# Fitting a minibinder to a DUF982 protein

A tryptophan stands out on one helix of the target, a DUF982 domain-containing protein from Rhizobiaceae. The surrounding site mixes hydrophobic helical surface with an acidic loop.

Target sequence: MRQTAHFRPVGLASMGLGHYAVINSVWDAARTLLHEWPVDDGEDYFEAVKSCLDAIIGDLPPDEVRASFIRAAHEAGISVIEAAD

The starting binder has 92 residues in three helices: QEFSEFFFLLTYVEIKFELFDILFELLKAQGNSEKYEKLKVKFEELFRKFKKIYKKLKTSEEFIKRILKLRVDFIEKMEEFIKRILRREQRQ

Predicted structure:
């Protein structure tokens, strides 16, 4: 099933509005990157957007989207809260 | 000059919405390989255009400032839209 690829949760702080965002699926990552991202510039941002496509089409594991998403968050200056591996 | 900048800003916002819509359609297109391939090509073409437009905007400080303002306005409009939908669903 390609619709809802899940991964271990990623917490985002400083997204604005005084709320934490918790992202645990490729779809939610894509929505956040395309609709809610505070700074949409940089190679890590574009790579994260592309990784969402690749995962939806079955060419990338969801954990790779998670990793790419975290790199994009760091690039944008967003505080990331991860579960311990 | 100003109209050209305005068209770039509108195009940039429209491309982000379209990229998102294509991802949604890809999720819905399971089992249809022809539609699936067309959507992949469309996404990759728009993504290339998205990066190209951003390169032009990145070299213009004025465009960057306008994009930031447009994003704030867009986020506010999207929040209002979502609130209206949630109110309608609560009433049903």
């Amino acid at each position: 099933m390609r619709q809802t690829a899940h991964f271990r949760p990623v917490g985002l702080a400083s997204m604005g509005l005084g709320h934490y965002a918790v992202i645990n699926s490729v779809w939610d990552a894509a929505r956040t990157l395309l609709h809610e991202w505070p700074v949409d510039d940089g190679e890590d941002y574009f790579e994260a957007v592309k990784s969402c496509l690749d995962a939806i089409i079955g060419d990338l594991p969801p954990d790779e989207v998670r990793a790419s998403f975290i790199r994009a968050a760091h690039e944008a200056g967003i505080s990331v809260i991860e579960a311990a591996d | 000059q100003e109209f050209s900048e305005f068209f770039f800003l509108l195009t940039y916002v429209e491309i982000k919405f379209e990229l998102f819509d294509i991802l949604f359609e890809l999720l819905k297109a399971q089992g249809n390989s022809e539609k699936y391939e067309k959507l992949k090509v469309k996404f990759e073409e728009l993504f290339r255009k998205f990066k190209k437009i951003y390169k032009k905007l990145k070299t213009s400080e004025e465009f960057i400032k306008r994009i930031l303002k447009l994003r704030v306005d867009f986020i506010e409009k999207m929040e209002e839209f979502i609130k209206r939908i949630l109110r309608r669903e609560q009433r049903q």

None of these binders has been made or tested, so all structures and binding effects are predictions. Each step changes the best design so far, initially the starting binder, which has no reliable modelled pose. Residues belong to the binder unless marked as the target's.

## The binder's first and third helices

Step 1. Owing to L23S/F74H, the predicted complex weakens. Both substitutions put polar side chains in place of hydrophobic ones, on helices 1 and 3 respectively. Neither version settles convincingly on the target, so contacts cannot explain the difference, and the starting binder stays.

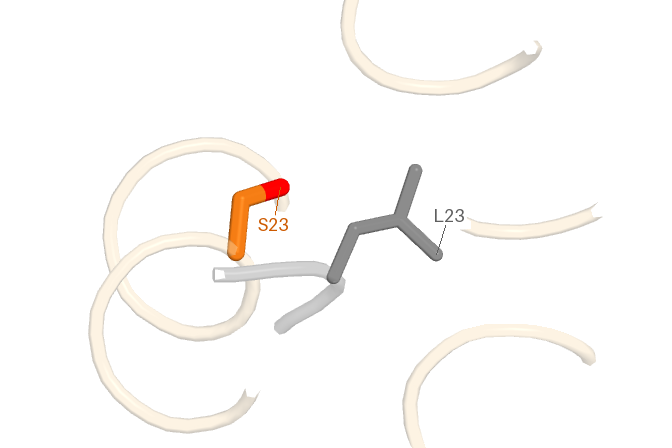
Close-up of L23S, with no target residue near enough to draw; throughout, old side chains are gray, new ones orange and target residues blue. Throughout, dashed lines are the polar contacts of just the one model drawn; the text follows the consensus of the predictions, so the two can differ.

Step 2. F74Y/I85L is likely beneficial for binding and is carried forward. The model now finds a credible pose, yet neither new helix 3 residue holds a consistent contact. The benefit may be indirect, perhaps through packing between the binder's helices.

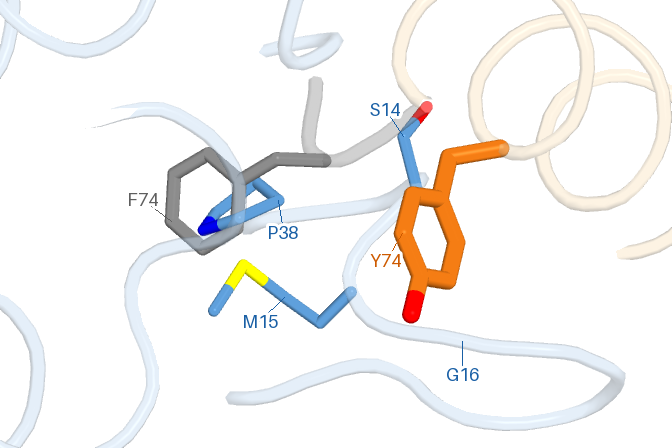
F74Y with target S14, M15, G16 and P38.

## The hydrophobic patch and its borders

Step 3. L23F/L26D is predicted to do much worse than the best design so far. On helix 1, L23 rests against target L53 and I56, and L26 against target I57; the variant has no dependable pose. A bulky ring could crowd this patch, and aspartate is a poor partner for isoleucine.

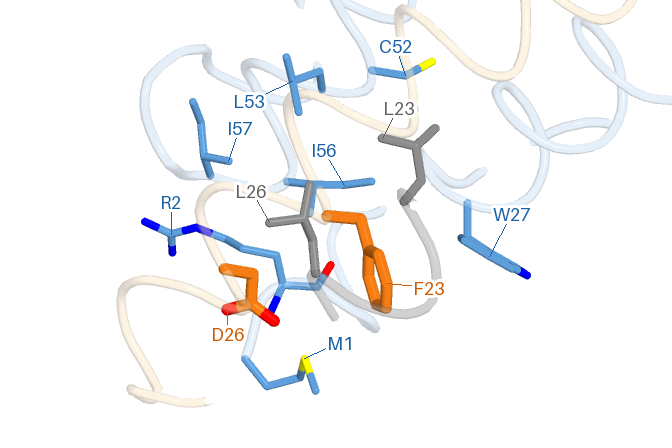
L23F/L26D with target W27, L53, I56 and I57.

Step 4. Following K16V/K40Q, the modelled complex is far less stable, and its pose becomes uncertain. K16, on helix 1, lies against target L34 and forms a salt bridge with target D40, while K40, on helix 2, leans on target I57. Lysine offers both a long hydrocarbon stem and a charged tip. Valine has neither the reach nor the charge, though either substitution could be responsible.

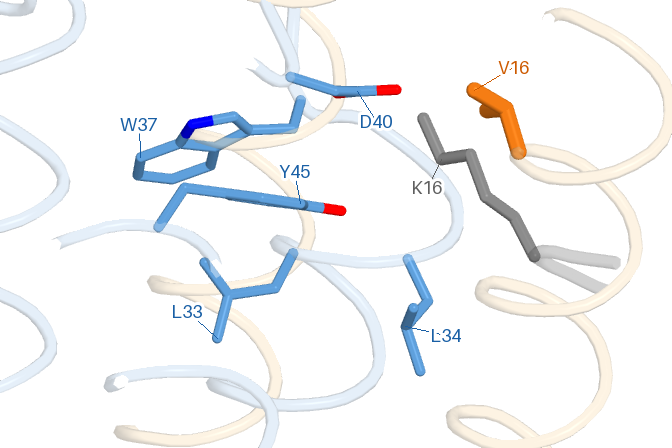
K16V with target L34, D40 and Y45.

Step 5. With K40P/E79S in place, predicted binding is much weaker, with no clear docking position. K40 packs against target I57 in the parent, whereas E79, on helix 3, has no persistent contact in this pose. Proline lacks a backbone amide hydrogen and may disrupt helix 2.

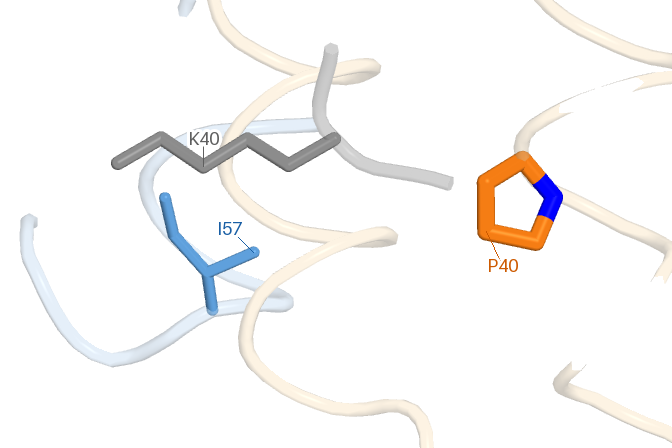
K40P with target I57.

Step 6. Owing to F20V/Q30F, the computed complex weakens sharply and loses its defined pose. F20, on helix 1, spans target W27, A30, R31, L34 and H35, while Q30, in a loop, only grazes target M1. Valine is probably too short to cover so broad a surface, although the new loop phenylalanine may contribute.

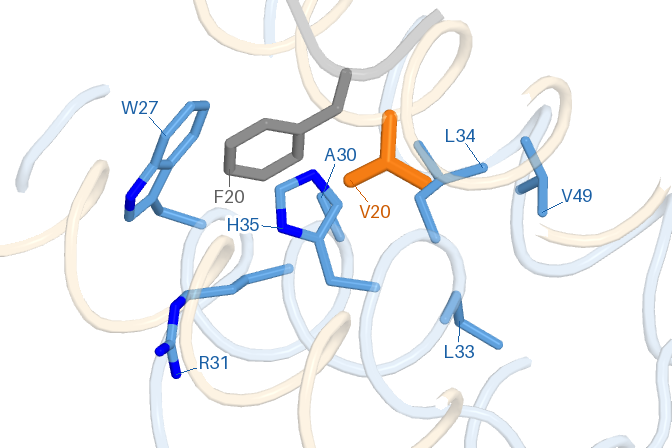
F20V with target W27, A30, R31, L34 and H35.

## The acidic loop and the target's N-terminus

Step 7. Y54R/L86E is likely to help binding and joins the best design so far. On helix 2, Y54 lies against target D40, D41 and F46; arginine stays beside D41 and makes a salt bridge with D40, a natural match for an acidic loop. On helix 3, E86 hydrogen-bonds to target T4, where leucine had no regular partner. The pose also shifts, bringing L27 to target Q3 and I75 to target R31, so the credit cannot be divided.

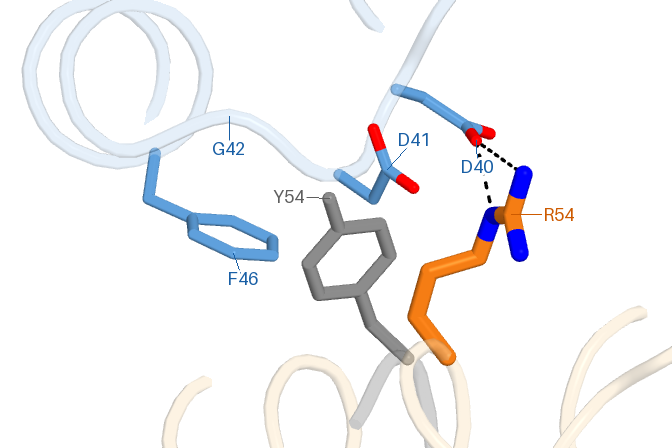
Y54R with target D40, D41 and F46.

Step 8. Q30M/L85I comes out far worse in the prediction, leaving no trustworthy pose. Q30 brushes target Q3, and L85 packs against it. These modest contacts hardly explain the loss, but the reversal at 85 fits step 2, and leucine generally suits a helix better than isoleucine.

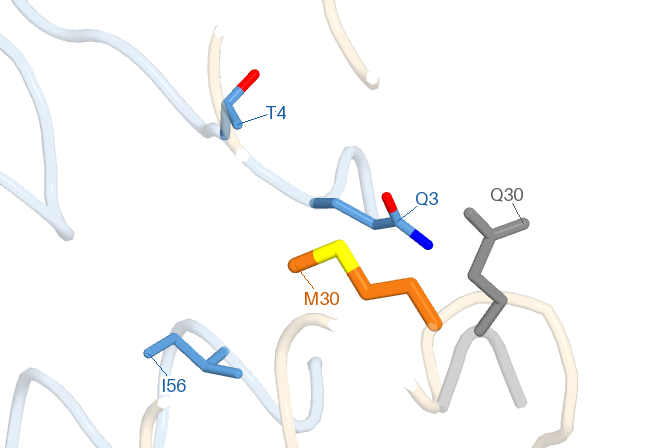
Q30M with target Q3, T4 and I56.

Step 9. Following Y12R/L23Y, the complex is expected to be much less stable. In the parent, Y12 on helix 1 hydrogen-bonds to target D40 and L23 meets target L53 and I56; the variant cannot be placed reliably. Arginine's favorable charge does not rescue the pair. As in step 3, an aromatic ring at 23 may be too bulky.

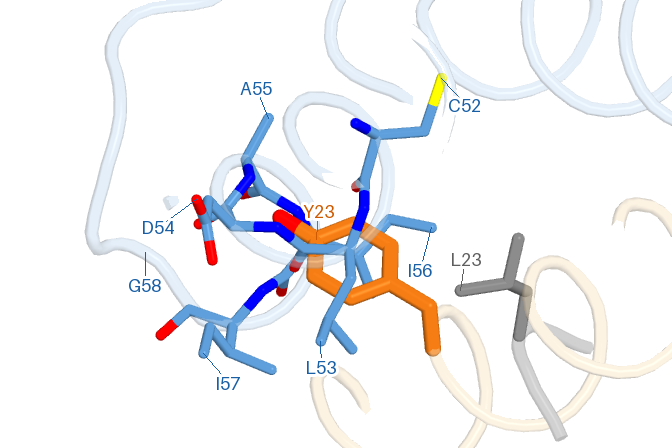
L23Y with target L53, I56 and I57.

Step 10. With E61F/E86D in place, modelled binding is far weaker and the pose is unresolved. E61, on helix 3, sits near the like charge of target D40, so removing it might seem helpful. However, the shorter aspartate at 86 may miss the hydrogen bond to target T4, and phenylalanine may fit poorly at 61.

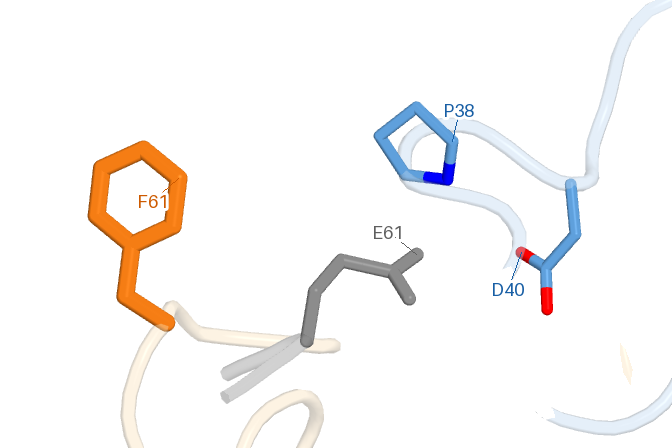
E61F with target P38 and D40.

## Around the target's tryptophan

Step 11. Owing to L23I/Y36Q, the predicted complex strengthens, and both substitutions are kept. I23 retains target I56 but trades target L53 for W27 and A30, suggesting that a compact, branched side chain fits here. Q36, on helix 2, gives up tyrosine's contact with target I57, which appears dispensable. Elsewhere, R71 gains target H35, while E89 loses a salt bridge with target R2.

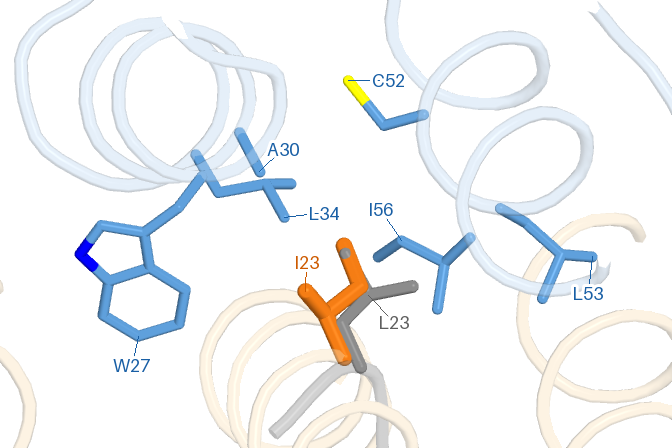
L23I with target W27, A30, L53 and I56.

Step 12. F20M/E79K is likely very detrimental to binding. M20 keeps phenylalanine's partners except target A30. E79 by now hydrogen-bonds to target W27 and forms a salt bridge with target R31, whereas lysine merely skims W27. Reversing the charge beside an arginine is the more obvious suspect, although F47, R54 and R71 also lose contacts.

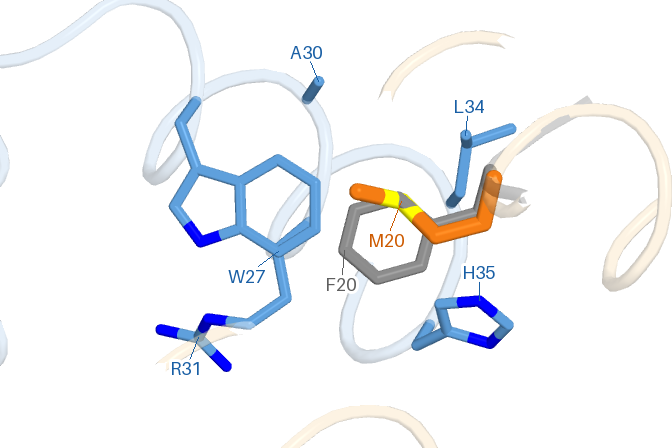
F20M with target W27, R31, L34 and H35.

## The central face and its rim

Step 13. K16I/M78A fares much worse in the model than the best design so far, with no settled pose. Isoleucine cannot reproduce K16's salt bridge to target D40, and alanine has little of the reach that lets M78, on helix 3, touch target W27. The damage echoes step 4, again with a second substitution clouding the cause.

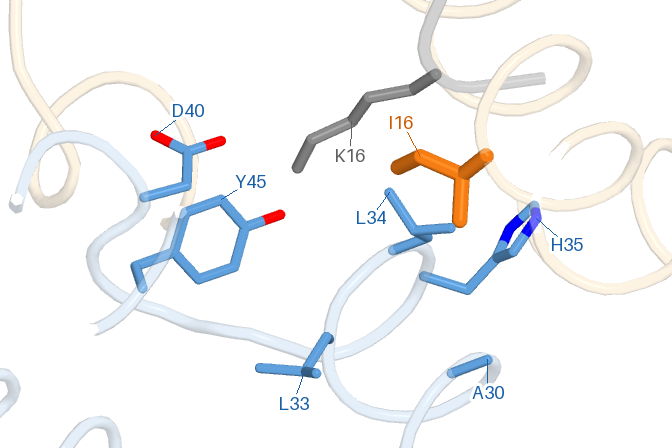
K16I with target L34, D40 and Y45.

Step 14. Following F50A/I75Q, the computed complex is more stable, and this becomes the best design so far. F50, on helix 2, contacts target Y45 and F46, and I75, on helix 3, contacts target R31 and H35; neither replacement has a lasting partner. V72 gains target H35, while R71 loses it and M78 leaves target W27. The contacts do not explain the gain, though less bulk may let the helices seat better.

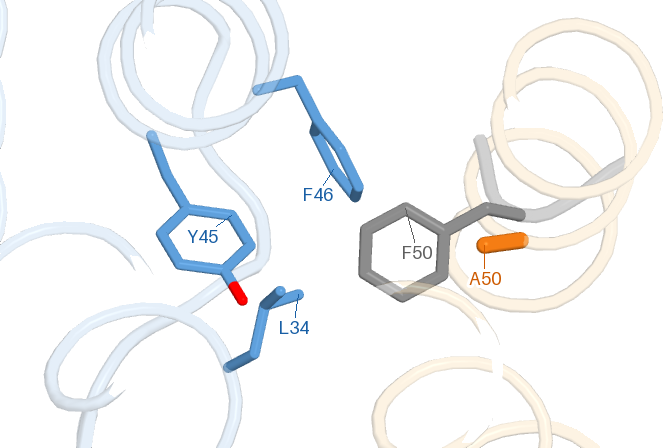
F50A with target L34, Y45 and F46.

Step 15. With K16W/F17S/K40M in place, predicted binding is much weaker and no pose is convincing. K16 ties together target L34, D40 and Y45, the last through a hydrogen bond. Its neighbor F17 covers target H35, and K40 meets target I57. Tryptophan cannot supply the salt bridge and serine offers little packing surface, so several losses may add up.

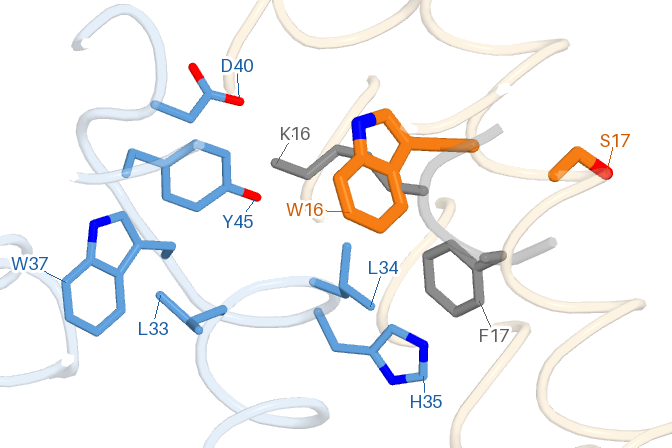
K16W/F17S with target L34, H35, D40 and Y45.

Step 16. Owing to F20M/Q30K/Q90A, the modelled complex strengthens, and all three are carried forward. Flexible M20 now reaches all of phenylalanine's partners, including target A30, and L26 gains target I56. Neither K30 in the loop nor A90 on helix 3 holds a contact. Methionine is thus acceptable at 20, which points toward E79K as the trouble in step 12, though the backgrounds differ.

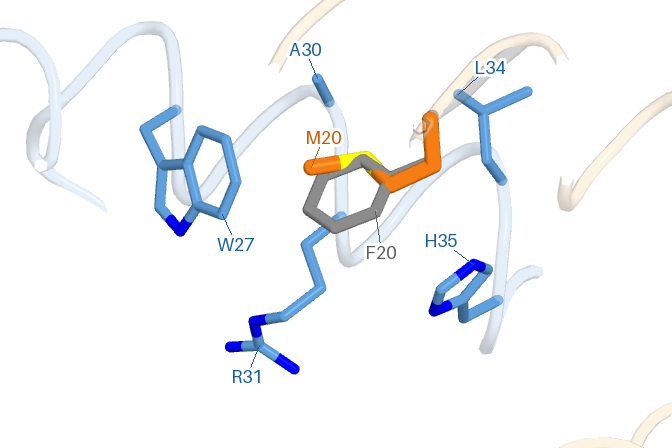
F20M with target W27, A30, R31, L34 and H35.

## Helix 3 and the acidic loop

Step 17. I67Y/K77E/E89L is likely to harm binding severely. Y67 adds a hydrogen bond to target D40, where isoleucine had no stable contact; positions 77 and 89 stay unengaged. But the pose shifts, separating F17 from target H35, M20 from target A30 and L26 from target I56. The new bond seems to come at the expense of helix 1's packing.

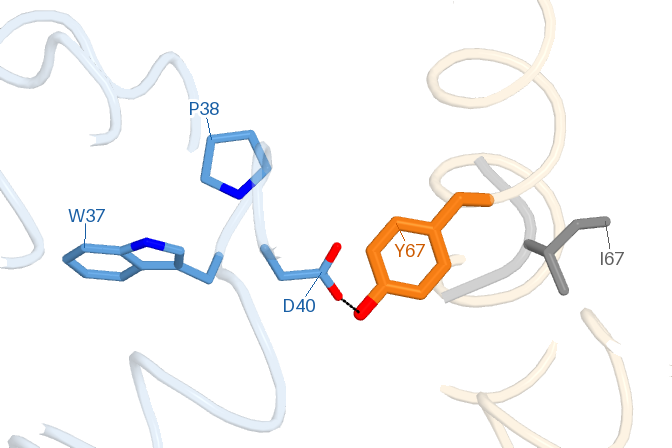
I67Y with target W37, P38 and D40.

Step 18. Y12F/I67Y is also predicted to be far worse. F12 packs against target D40 and F46 but lacks the hydroxyl that bonded to D40. Y67 again bonds there, and the pose again moves, taking F17 off target H35 and M20 off target A30 and H35. The repetition implicates I67Y, although it never appears alone.

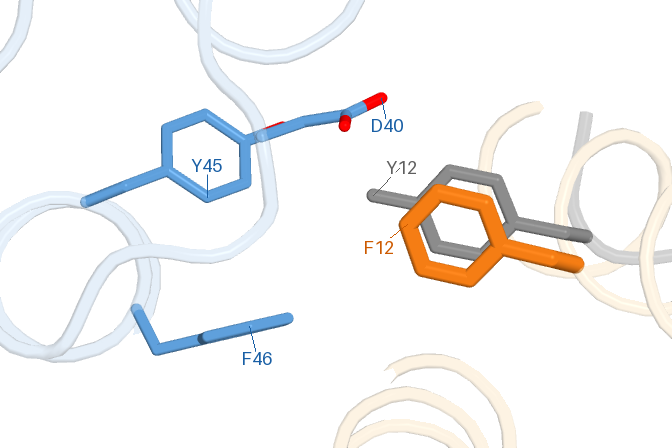
Y12F with target D40, Y45 and F46.

## What the target wants

The best design overall comes from step 16, with a confident modelled interface and far better predicted binding than the start: QEFSEFFFLLTYVEIKFELMDIIFELLKAKGNSEKQEKLKVKFEELFRKAKKIRKKLKTSEEFIKRILKLRVDYQEKMEEFIKRLERREARQ

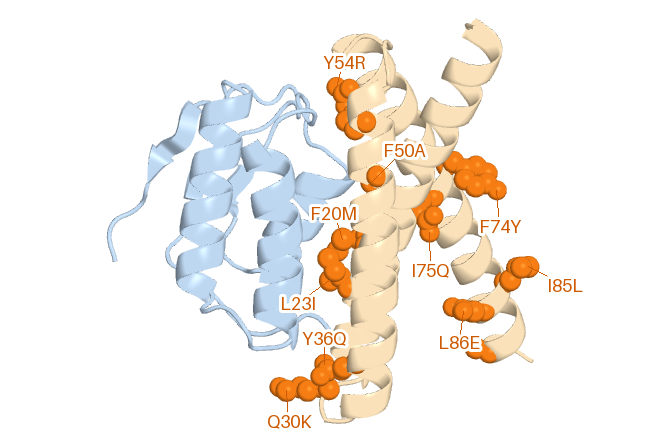
The whole final complex, with the target pale blue, the binder pale orange and side chains that differ from the start as orange spheres.

The predictions favor a hydrophobic face on helix 1: methionine or phenylalanine at 20 across target W27 through H35, F17 against target H35, a compact aliphatic residue at 23 between target W27 and I56, and L26 on target I56 and I57. Helix 2 extends this face, with K40 on target I57, F43 on target L53 and F47 on target F46, V49 and K50.

At target D40, they favor hydrogen-bond donors and long positive side chains, supplied by Y12, K16 and R54. Because substitutions always come in groups, each preference is an inference.

The models argue against rings at 23, a short side chain at 20, replacing lysine at 16 or 40, proline in helix 2, lysine at 79 and tyrosine at 67. Extra contacts are not always favored: the design improves when 50 and 75 let go of the target, and worsens when a new hydrogen bond comes with a loss of central packing.